The target is a WHG domain-containing protein from an unclassified Leptolyngbya.

Target sequence: MTPPQVLLSAHATRNFARSYPARYSSIMHYPMRPSDPQEAEIIQESLHLFQEFLQLYGLNDDALIDVMRMVNAAIYGFITREQLELMTLDRSSDMSYEVMLEALLVAIARSSGS

Starting minibinder: SSSEDLRRFKARYEAVEDEIEPKYALLFEVMFGIAKEALALADEGNKKAKKLLKKLKKLLDKILNYIEKVVARKRAAAQ

In silico complex, binder last:
């Protein structure tokens, strides 16, 4: 039995980047500038609920910021190396992505448990 | 049910997916993934995840309403 994927939002990000590599690069390399107040509100609420999602793992406020930075850097770095075709060893990048996500969850759990 | 609500949100998104700016497509996909994960945790009895899922469904509706409005304006301008 194959275990279910962890961090479905990270898989959604990777799937988007694989389907639309130029669009992903454009989003990630340029600051988002809301065009109206409704868009700005949606962006802010999305950020807030993403933070609440991470808090399900028991993180305090200080650890939350550090974890968000760690997760974002790891996902961005993996996807970027994958898009640059820098993963040339004979090993599935799908498996490596899961290893990375599992390690992130372990780190998240240790940050909350002190 | 929340599972049916998420399926309906996905269907609304797919109806306009090709006409929206890439940043909104990524935003929806990420927040939808979080909502599916919150649903799984809520089904396991996690009360915090259940409360979060209610907020996520409201947000997904807001994202879709905004996207659909932008698409409607774009279609009207092309006539």
């Amino acid at each position: 039995m194959t275990p279910p994927q962890v961090l479905l939002s990270a898989h959604a990000t990777r799937n988007f980047a694989r389907s639309y590599p130029a669009r992903y690069s454009s989003i990630m390399h340029y600051p988002m500038r809301p065009s109206d107040p409704q868009e700005a509100e949606i962006i802010q609420e999305s950020l807030h609920l993403f933070q609440e999602f991470l808090q399900l793992y028991g993180l305090n406020d200080d650890a939350l910021i550090d974890v968000m930075r760690m997760v974002n850097a790891a996902i961005y770095g993996f996807i970027t190396r994958e898009q640059l075709e820098l993963m040339t060893l004979d090993r599935s990048s799908d498996m490596s992505y899961e290893v990375m996500l599992e390690a992130l969850l372990v780190a998240i759990a240790r940050s909350s448990g002190s | 049910s929340s599972s049916e609500d998420l399926r309906r949100f996905k269907a609304r998104y797919e109806a306009v997916e090709d006409e929206i700016e890439p940043k909104y497509a990524l935003l929806f996909e990420v927040m939808f993934g979080i909502a599916k994960e919150a649903l799984a945790l809520a089904d396991e009895g996690n009360k915090k995840a259940k409360k979060l899922l209610k907020k996520l469904k409201k947000l997904l509706d807001k994202i879709l309403n905004y996207i659909e409005k932008v698409v409607a304006r774009k279609r009207a301008a092309a006539q």

Nothing here has been measured: every structure and every effect on binding is a computed prediction.

Agree or disagree: A25D+E37D binds better than the starting design, our first template? Binder A25 has no steady contact, while E37 touches target L7 and F53 and hydrogen-bonds to the backbone of L7 and L8.

Prediction: disagree, it is about equal. D25 reaches target F16, and the shorter D37 keeps the L8 backbone bond but loses the one to L7. The template stays, as it will unless a candidate beats it.

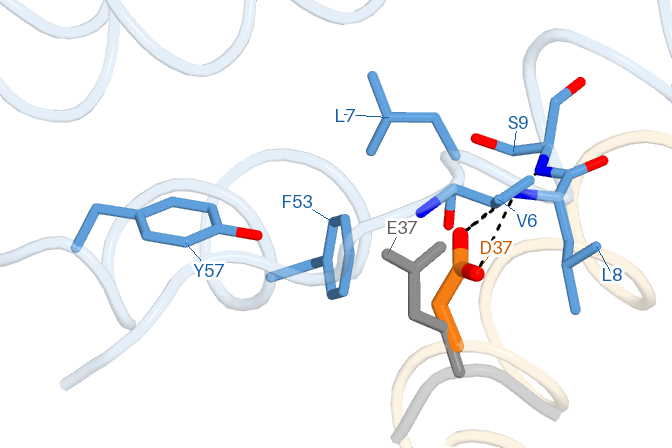
E37D near target L7, L8 and F53, with the old side chain in gray, the new one in orange and target residues in blue. Only one of the repeated predictions is pictured each time, with dashes for its possible hydrogen bonds; the description keeps to bonds found in a majority of the models.

What effect does Y24W+L27I have on affinity? Binder Y24 hydrogen-bonds to target E39, and L27 grazes I42 and S46.

Prediction: no discernible effect. Tryptophan can also donate a hydrogen bond, and W24 keeps the link to target E39 while adding I42. Binder I27 meets target M32, but these extra contacts bring no evident benefit.

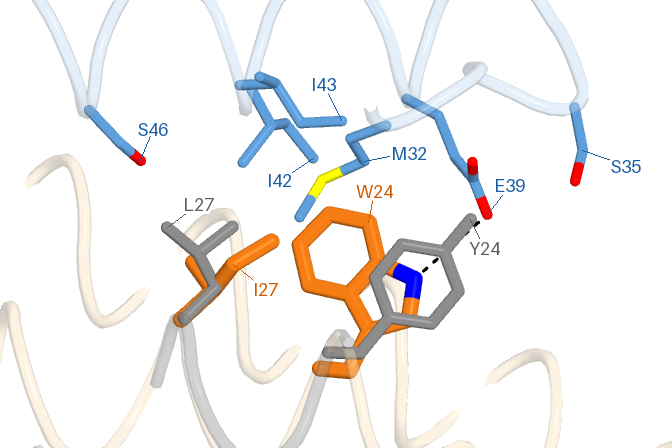
Y24W+L27I with target M32, E39, I42 and S46.

Is L56I+L59A a gain, a loss or neutral? Both binder leucines rest on target L49, and L59 also touches E45 and S46.

Prediction: neutral. Both replacements only brush target L49, and binder L52 loses it too. Binder M31 now packs there, which may compensate.

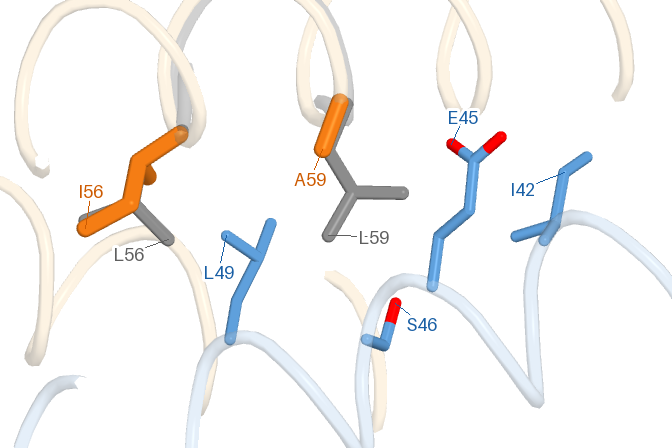
L56I+L59A with target E45, S46 and L49.

Would E17Q+L56M hurt the binder's grip? Binder E17 makes no lasting contact, and L56 lies against target L49.

Prediction: no, binding should hold steady. Q17 stays out of the interface, and M56, another flexible hydrophobic side chain, preserves the contact with target L49.

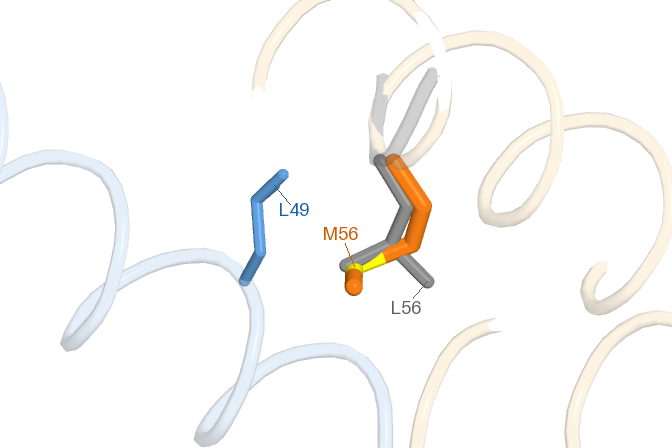
L56M beside target L49.

Does K55I+L56Q give better affinity than the template? Both binder residues touch target L49, and K55 forms a salt bridge with target E52.

Prediction: no, poorer affinity. I55 loses the bridge and most of its packing, while Q56 puts a polar amide against target L49. Either could be costly. Farther away, the binder also loses contacts along target L7 to S9.

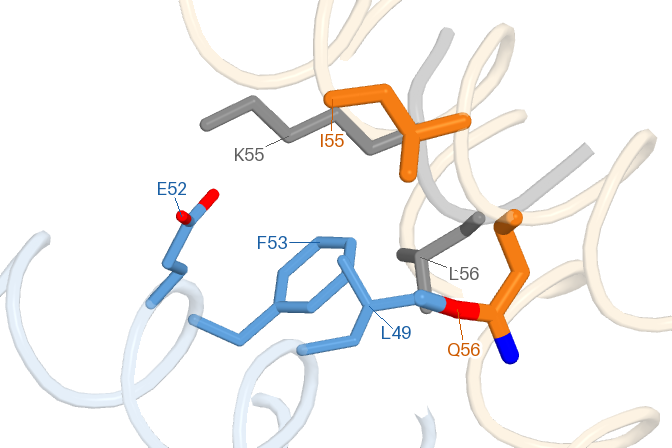
K55I+L56Q with target L49, E52 and F53.

How does K36M+K55R change affinity? Binder K36 leans on target L8, while K55 touches L49 and pairs with E52.

Prediction: probably leaves it unchanged. Arginine keeps the positive charge and both of K55's contacts. M36 hardly reaches target L8, suggesting that this contact matters little.

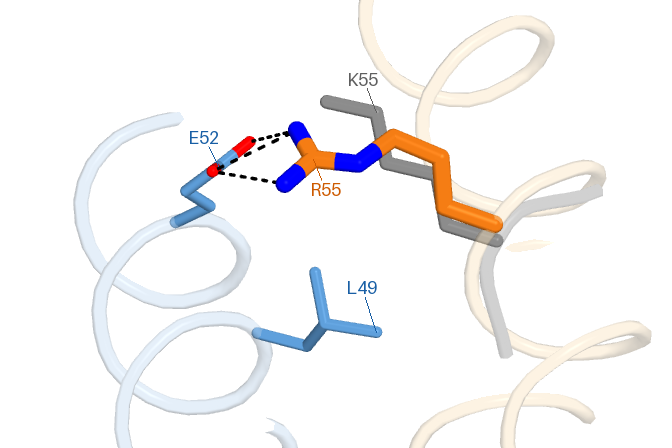
K55R with target L49 and E52.

Agree or disagree: A25G+Y66F outdoes the template? Binder A25 has no regular partner. Y66 hydrogen-bonds to target D36 and E39 and also packs against Q38 and I42.

Prediction: disagree, it is about equal. G25 makes no contact either. Lacking the hydroxyl, F66 gives up both hydrogen bonds but still touches target Q38, E39 and I42, so those bonds appear dispensable.

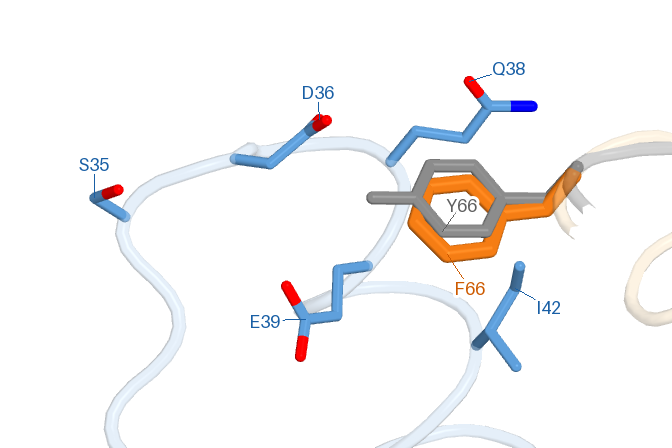
Y66F with target D36, Q38, E39 and I42.

What does K55A+K69D do to affinity? Binder K55 contacts target L49 and E52, and K69 hydrogen-bonds to Q38.

Prediction: nothing discernible. A55 still touches target L49, but the salt bridge goes, and D69 loses Q38. Exposed polar pairs compete with water and often add little. Losing the bridge alone now seems an unlikely explanation for K55I+L56Q.

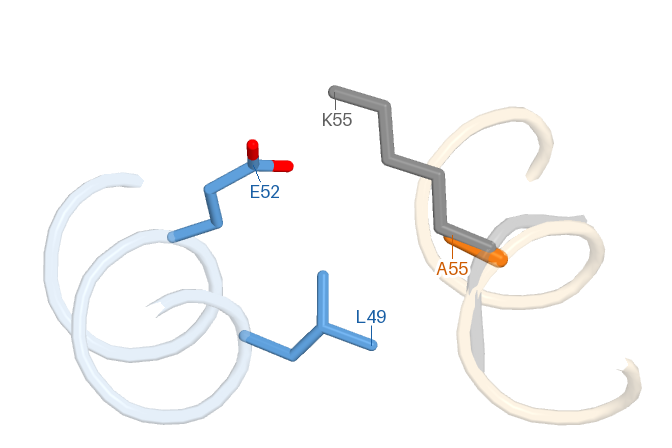
K55A with target L49 and E52.

Gain, loss or neutral for P22A+L26F? Binder P22 sits against target F16 and R23, and L26 against F16.

Prediction: neutral. A22 keeps only target R23, while the new ring at 26 spreads across target T13, F16, Y24, I27 and M28. One substitution may offset the other, or both may matter little.

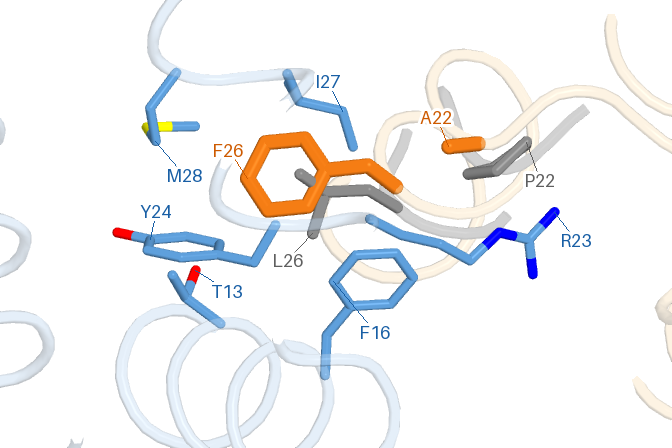
P22A+L26F with target T13, F16, R23, I27 and M28.

Would K62E+Y66I weaken the grip? Binder K62 forms salt bridges with target E41 and E45, while Y66 covers D36, Q38, E39 and I42.

Prediction: no, it should hold. E62 loses both bridges and touches target I42, and I66 retains only Q38 and I42. Even a charge reversal is tolerated, so the polar contacts at this end seem secondary.

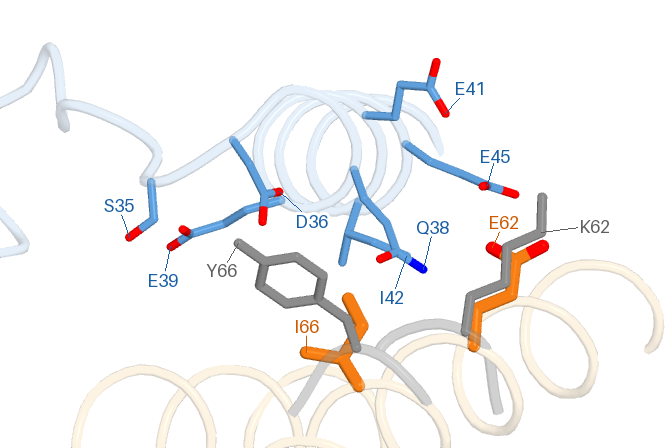
K62E+Y66I with target Q38, E39, E41, I42 and E45.

Does E37A+L59F improve on the template's affinity? Binder E37 bonds to the backbone of target L7 and L8, and L59 contacts E45, S46 and L49.

Prediction: no, about equal affinity. A37 cannot make those bonds and instead touches target Q5 and F53. The larger F59 adds target I42, perhaps making up some of the difference.

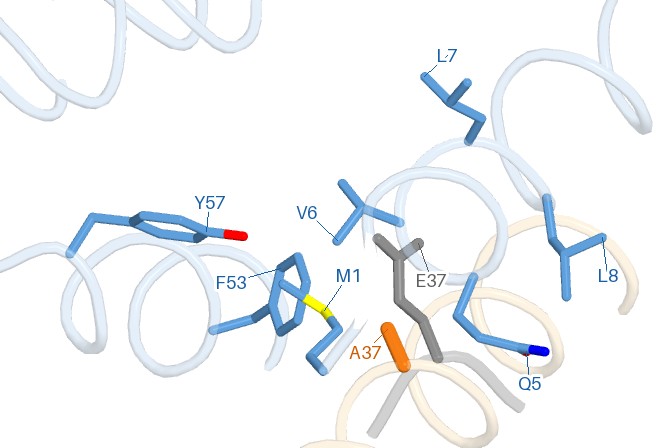
E37A with target Q5, L7, L8 and F53.

How does K36R+L59A shift affinity? Binder K36 touches target L8, and L59 spans E45, S46 and L49.

Prediction: probably no shift. R36 keeps target L8, while A59 gives up nearly all its contact. Once again binder M31 picks up target L49, which may explain why a small residue is acceptable at 59.

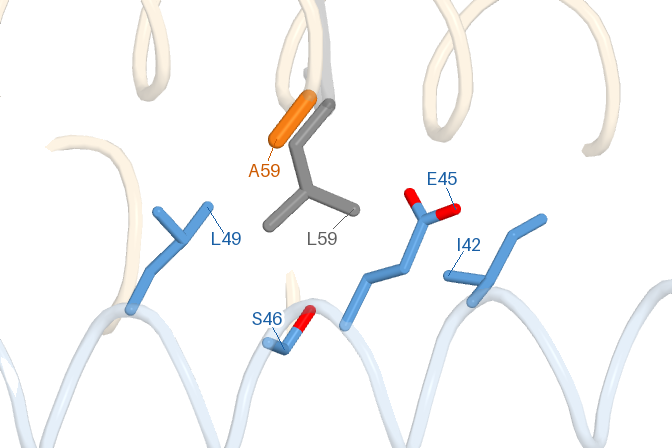
L59A with target E45, S46 and L49.

Agree or disagree: Y24R+L52I is a better binder? Binder Y24 hydrogen-bonds to target E39, and L52 nestles among target L49, E52, F53 and L56.

Prediction: disagree, it is about equal. R24 forms a salt bridge with target E39 as binder K23 loses its own, apparently an even trade. I52 keeps only target E52 and L56, without evident cost.

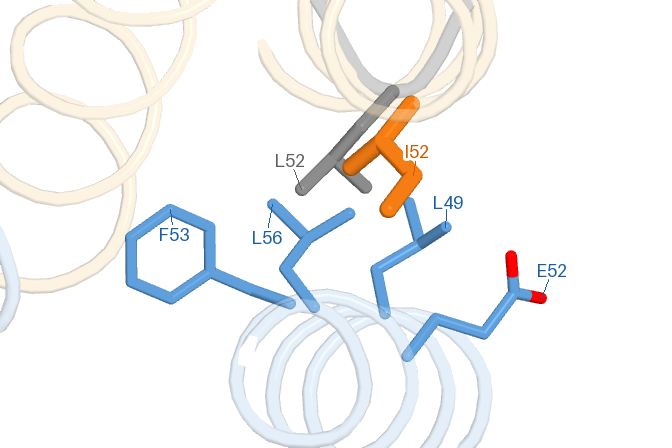
L52I with target L49, E52, F53 and L56.

What is the effect of A25L+E37D on affinity? Binder A25 lacks a steady partner, and E37 holds the backbone of target L7 and L8.

Prediction: affinity increases, and this becomes the template. L25 packs against target F16 and Y20, while D37 bonds to the L8 backbone and touches F53. Since A25D+E37D was neutral, leucine makes the difference between the two candidates, probably because it suits these aromatic rings better than a charged aspartate does.

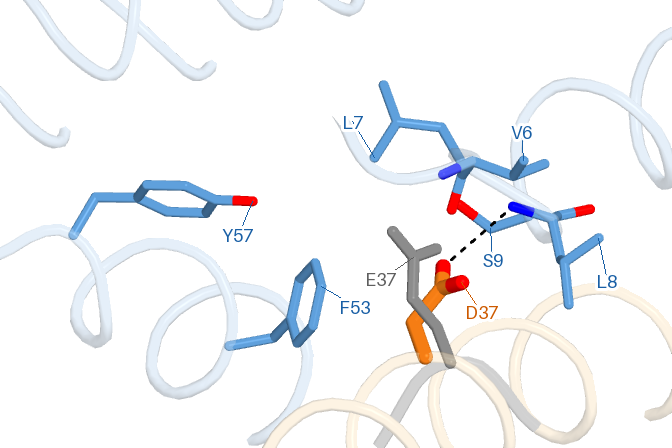
E37D with target L7, L8, S9 and F53.

Is L27A+K69E a gain, a loss or neutral? Binder L27 only skims target I42 and S46, and K69 hydrogen-bonds to Q38.

Prediction: neutral. A27 has no lasting contact, and E69 scarcely reaches target Q38. As with K69D, that hydrogen bond seems expendable.

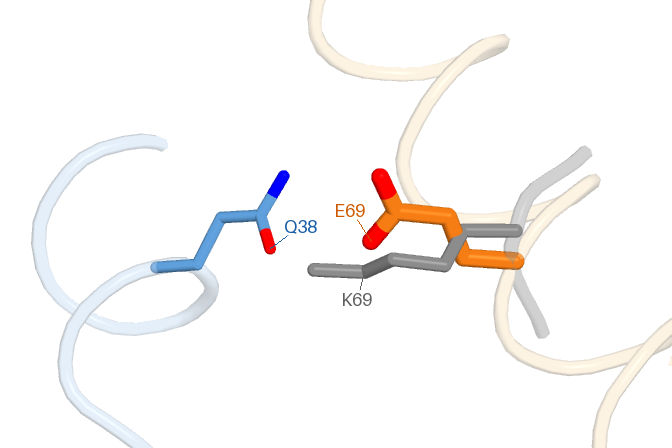
K69E beside target Q38.

Would L25R+E29D loosen the binder's hold? Binder L25 rests on target F16 and Y20, and E29 brushes A12.

Prediction: yes, it would weaken binding, so the template stays. R25 trades its packing for a hydrogen bond to target Y20, while D29 still just brushes A12. Lost hydrophobic contact at 25 is the likelier cause, though aspartate is also a poorer helix former than glutamate.

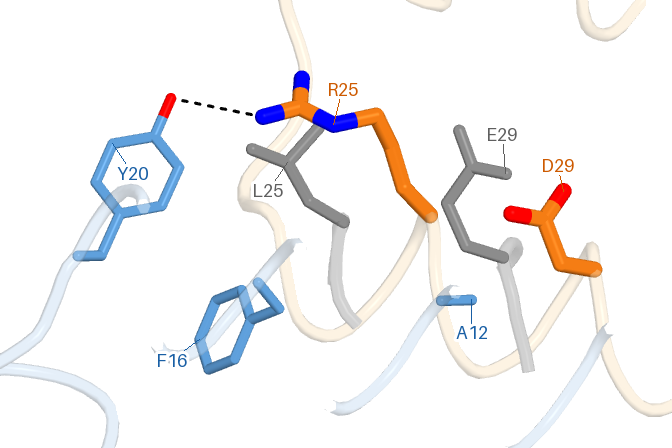
L25R+E29D with target A12, F16 and Y20.

Does G33V+L59F offer better affinity than the template? Binder G33 lies lightly against target L8 and S9, and L59 touches E45, S46 and L49.

Prediction: no, poorer affinity. F59 again adds target I42, and V33 presses on L8 as binder D37 loses its packing there. L59F was tolerated alongside E37A, so suspicion falls on valine, which may crowd a spot where glycine fits.

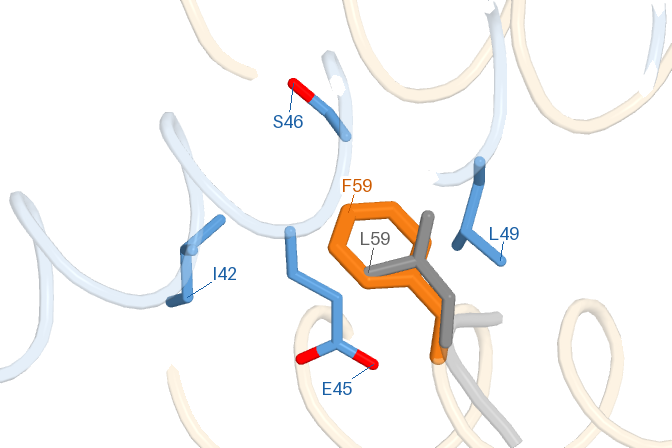
L59F with target I42, E45, S46 and L49.

How does A38E+L52F change affinity? Binder A38 grazes target F53, and L52 contacts target L49, E52, F53 and L56.

Prediction: probably lowers it sharply. E38 hydrogen-bonds to target Q5, and F52 touches Q5, L49 and F53. Meanwhile binder I34, D37 and I63 lose their packing on target F50, F53 and I42, respectively. Extra bulk or charge near F53 may unseat the binder, but the two substitutions cannot be separated.

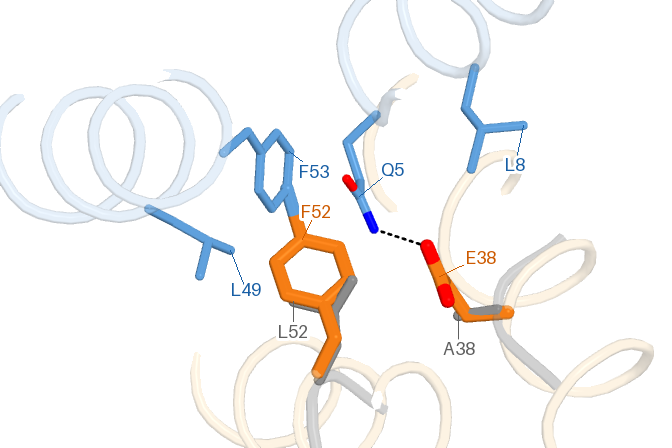
A38E+L52F with target Q5, L8, L49 and F53, the old binder laid onto the new pose.

Agree or disagree: L26Y+I34L beats the template? Binder L26 now touches target F16 and I27, and I34 sits against S9, F50 and F53.

Prediction: agree, it binds better and becomes the template. Y26 extends to target T13 and M28, although binder L25 loses F16. L34 keeps the same partners, and binder L41 joins in at target F53. Broader packing at both sites may help, but neither substitution earns sole credit: a similar ring in P22A+L26F brought no net gain.

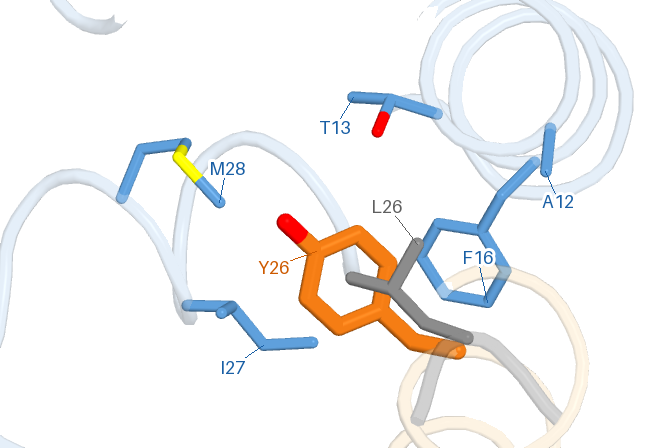
L26Y with target T13, F16, I27 and M28.

The best design carries A25L+L26Y+I34L+E37D. It has a confidently modelled interface and is predicted to bind far better than the start.

Final sequence: SSSEDLRRFKARYEAVEDEIEPKYLYLFEVMFGLAKDALALADEGNKKAKKLLKKLKKLLDKILNYIEKVVARKRAAAQ

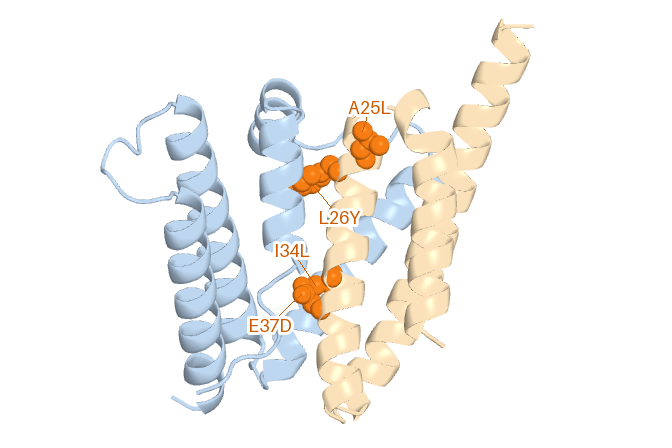
The whole final complex, with the target in pale blue, the binder in pale orange and the side chains that differ from the start as orange spheres.

So what does this target want? The predictions favor well-fitted hydrophobic packing at two patches. Around target F16, Y20, I27 and M28, that means leucine at binder 25, the best-supported choice, with tyrosine beside it at 26. Around target F50 and F53, it means leucine at 34, a small alanine at 38 and an aliphatic residue at 52. Aspartate at 37 can hydrogen-bond to the nearby target backbone, though it shows no benefit of its own.

Binder 56 and 59 cover target L49 and accept several nonpolar side chains. The polar contacts from binder 55, 62, 66 and 69 appear negotiable. The predictions argue against charge at 25 and, with the caveat that each came paired with another substitution, against valine at 33, isoleucine at 55 with glutamine at 56, and above all glutamate at 38 with phenylalanine at 52.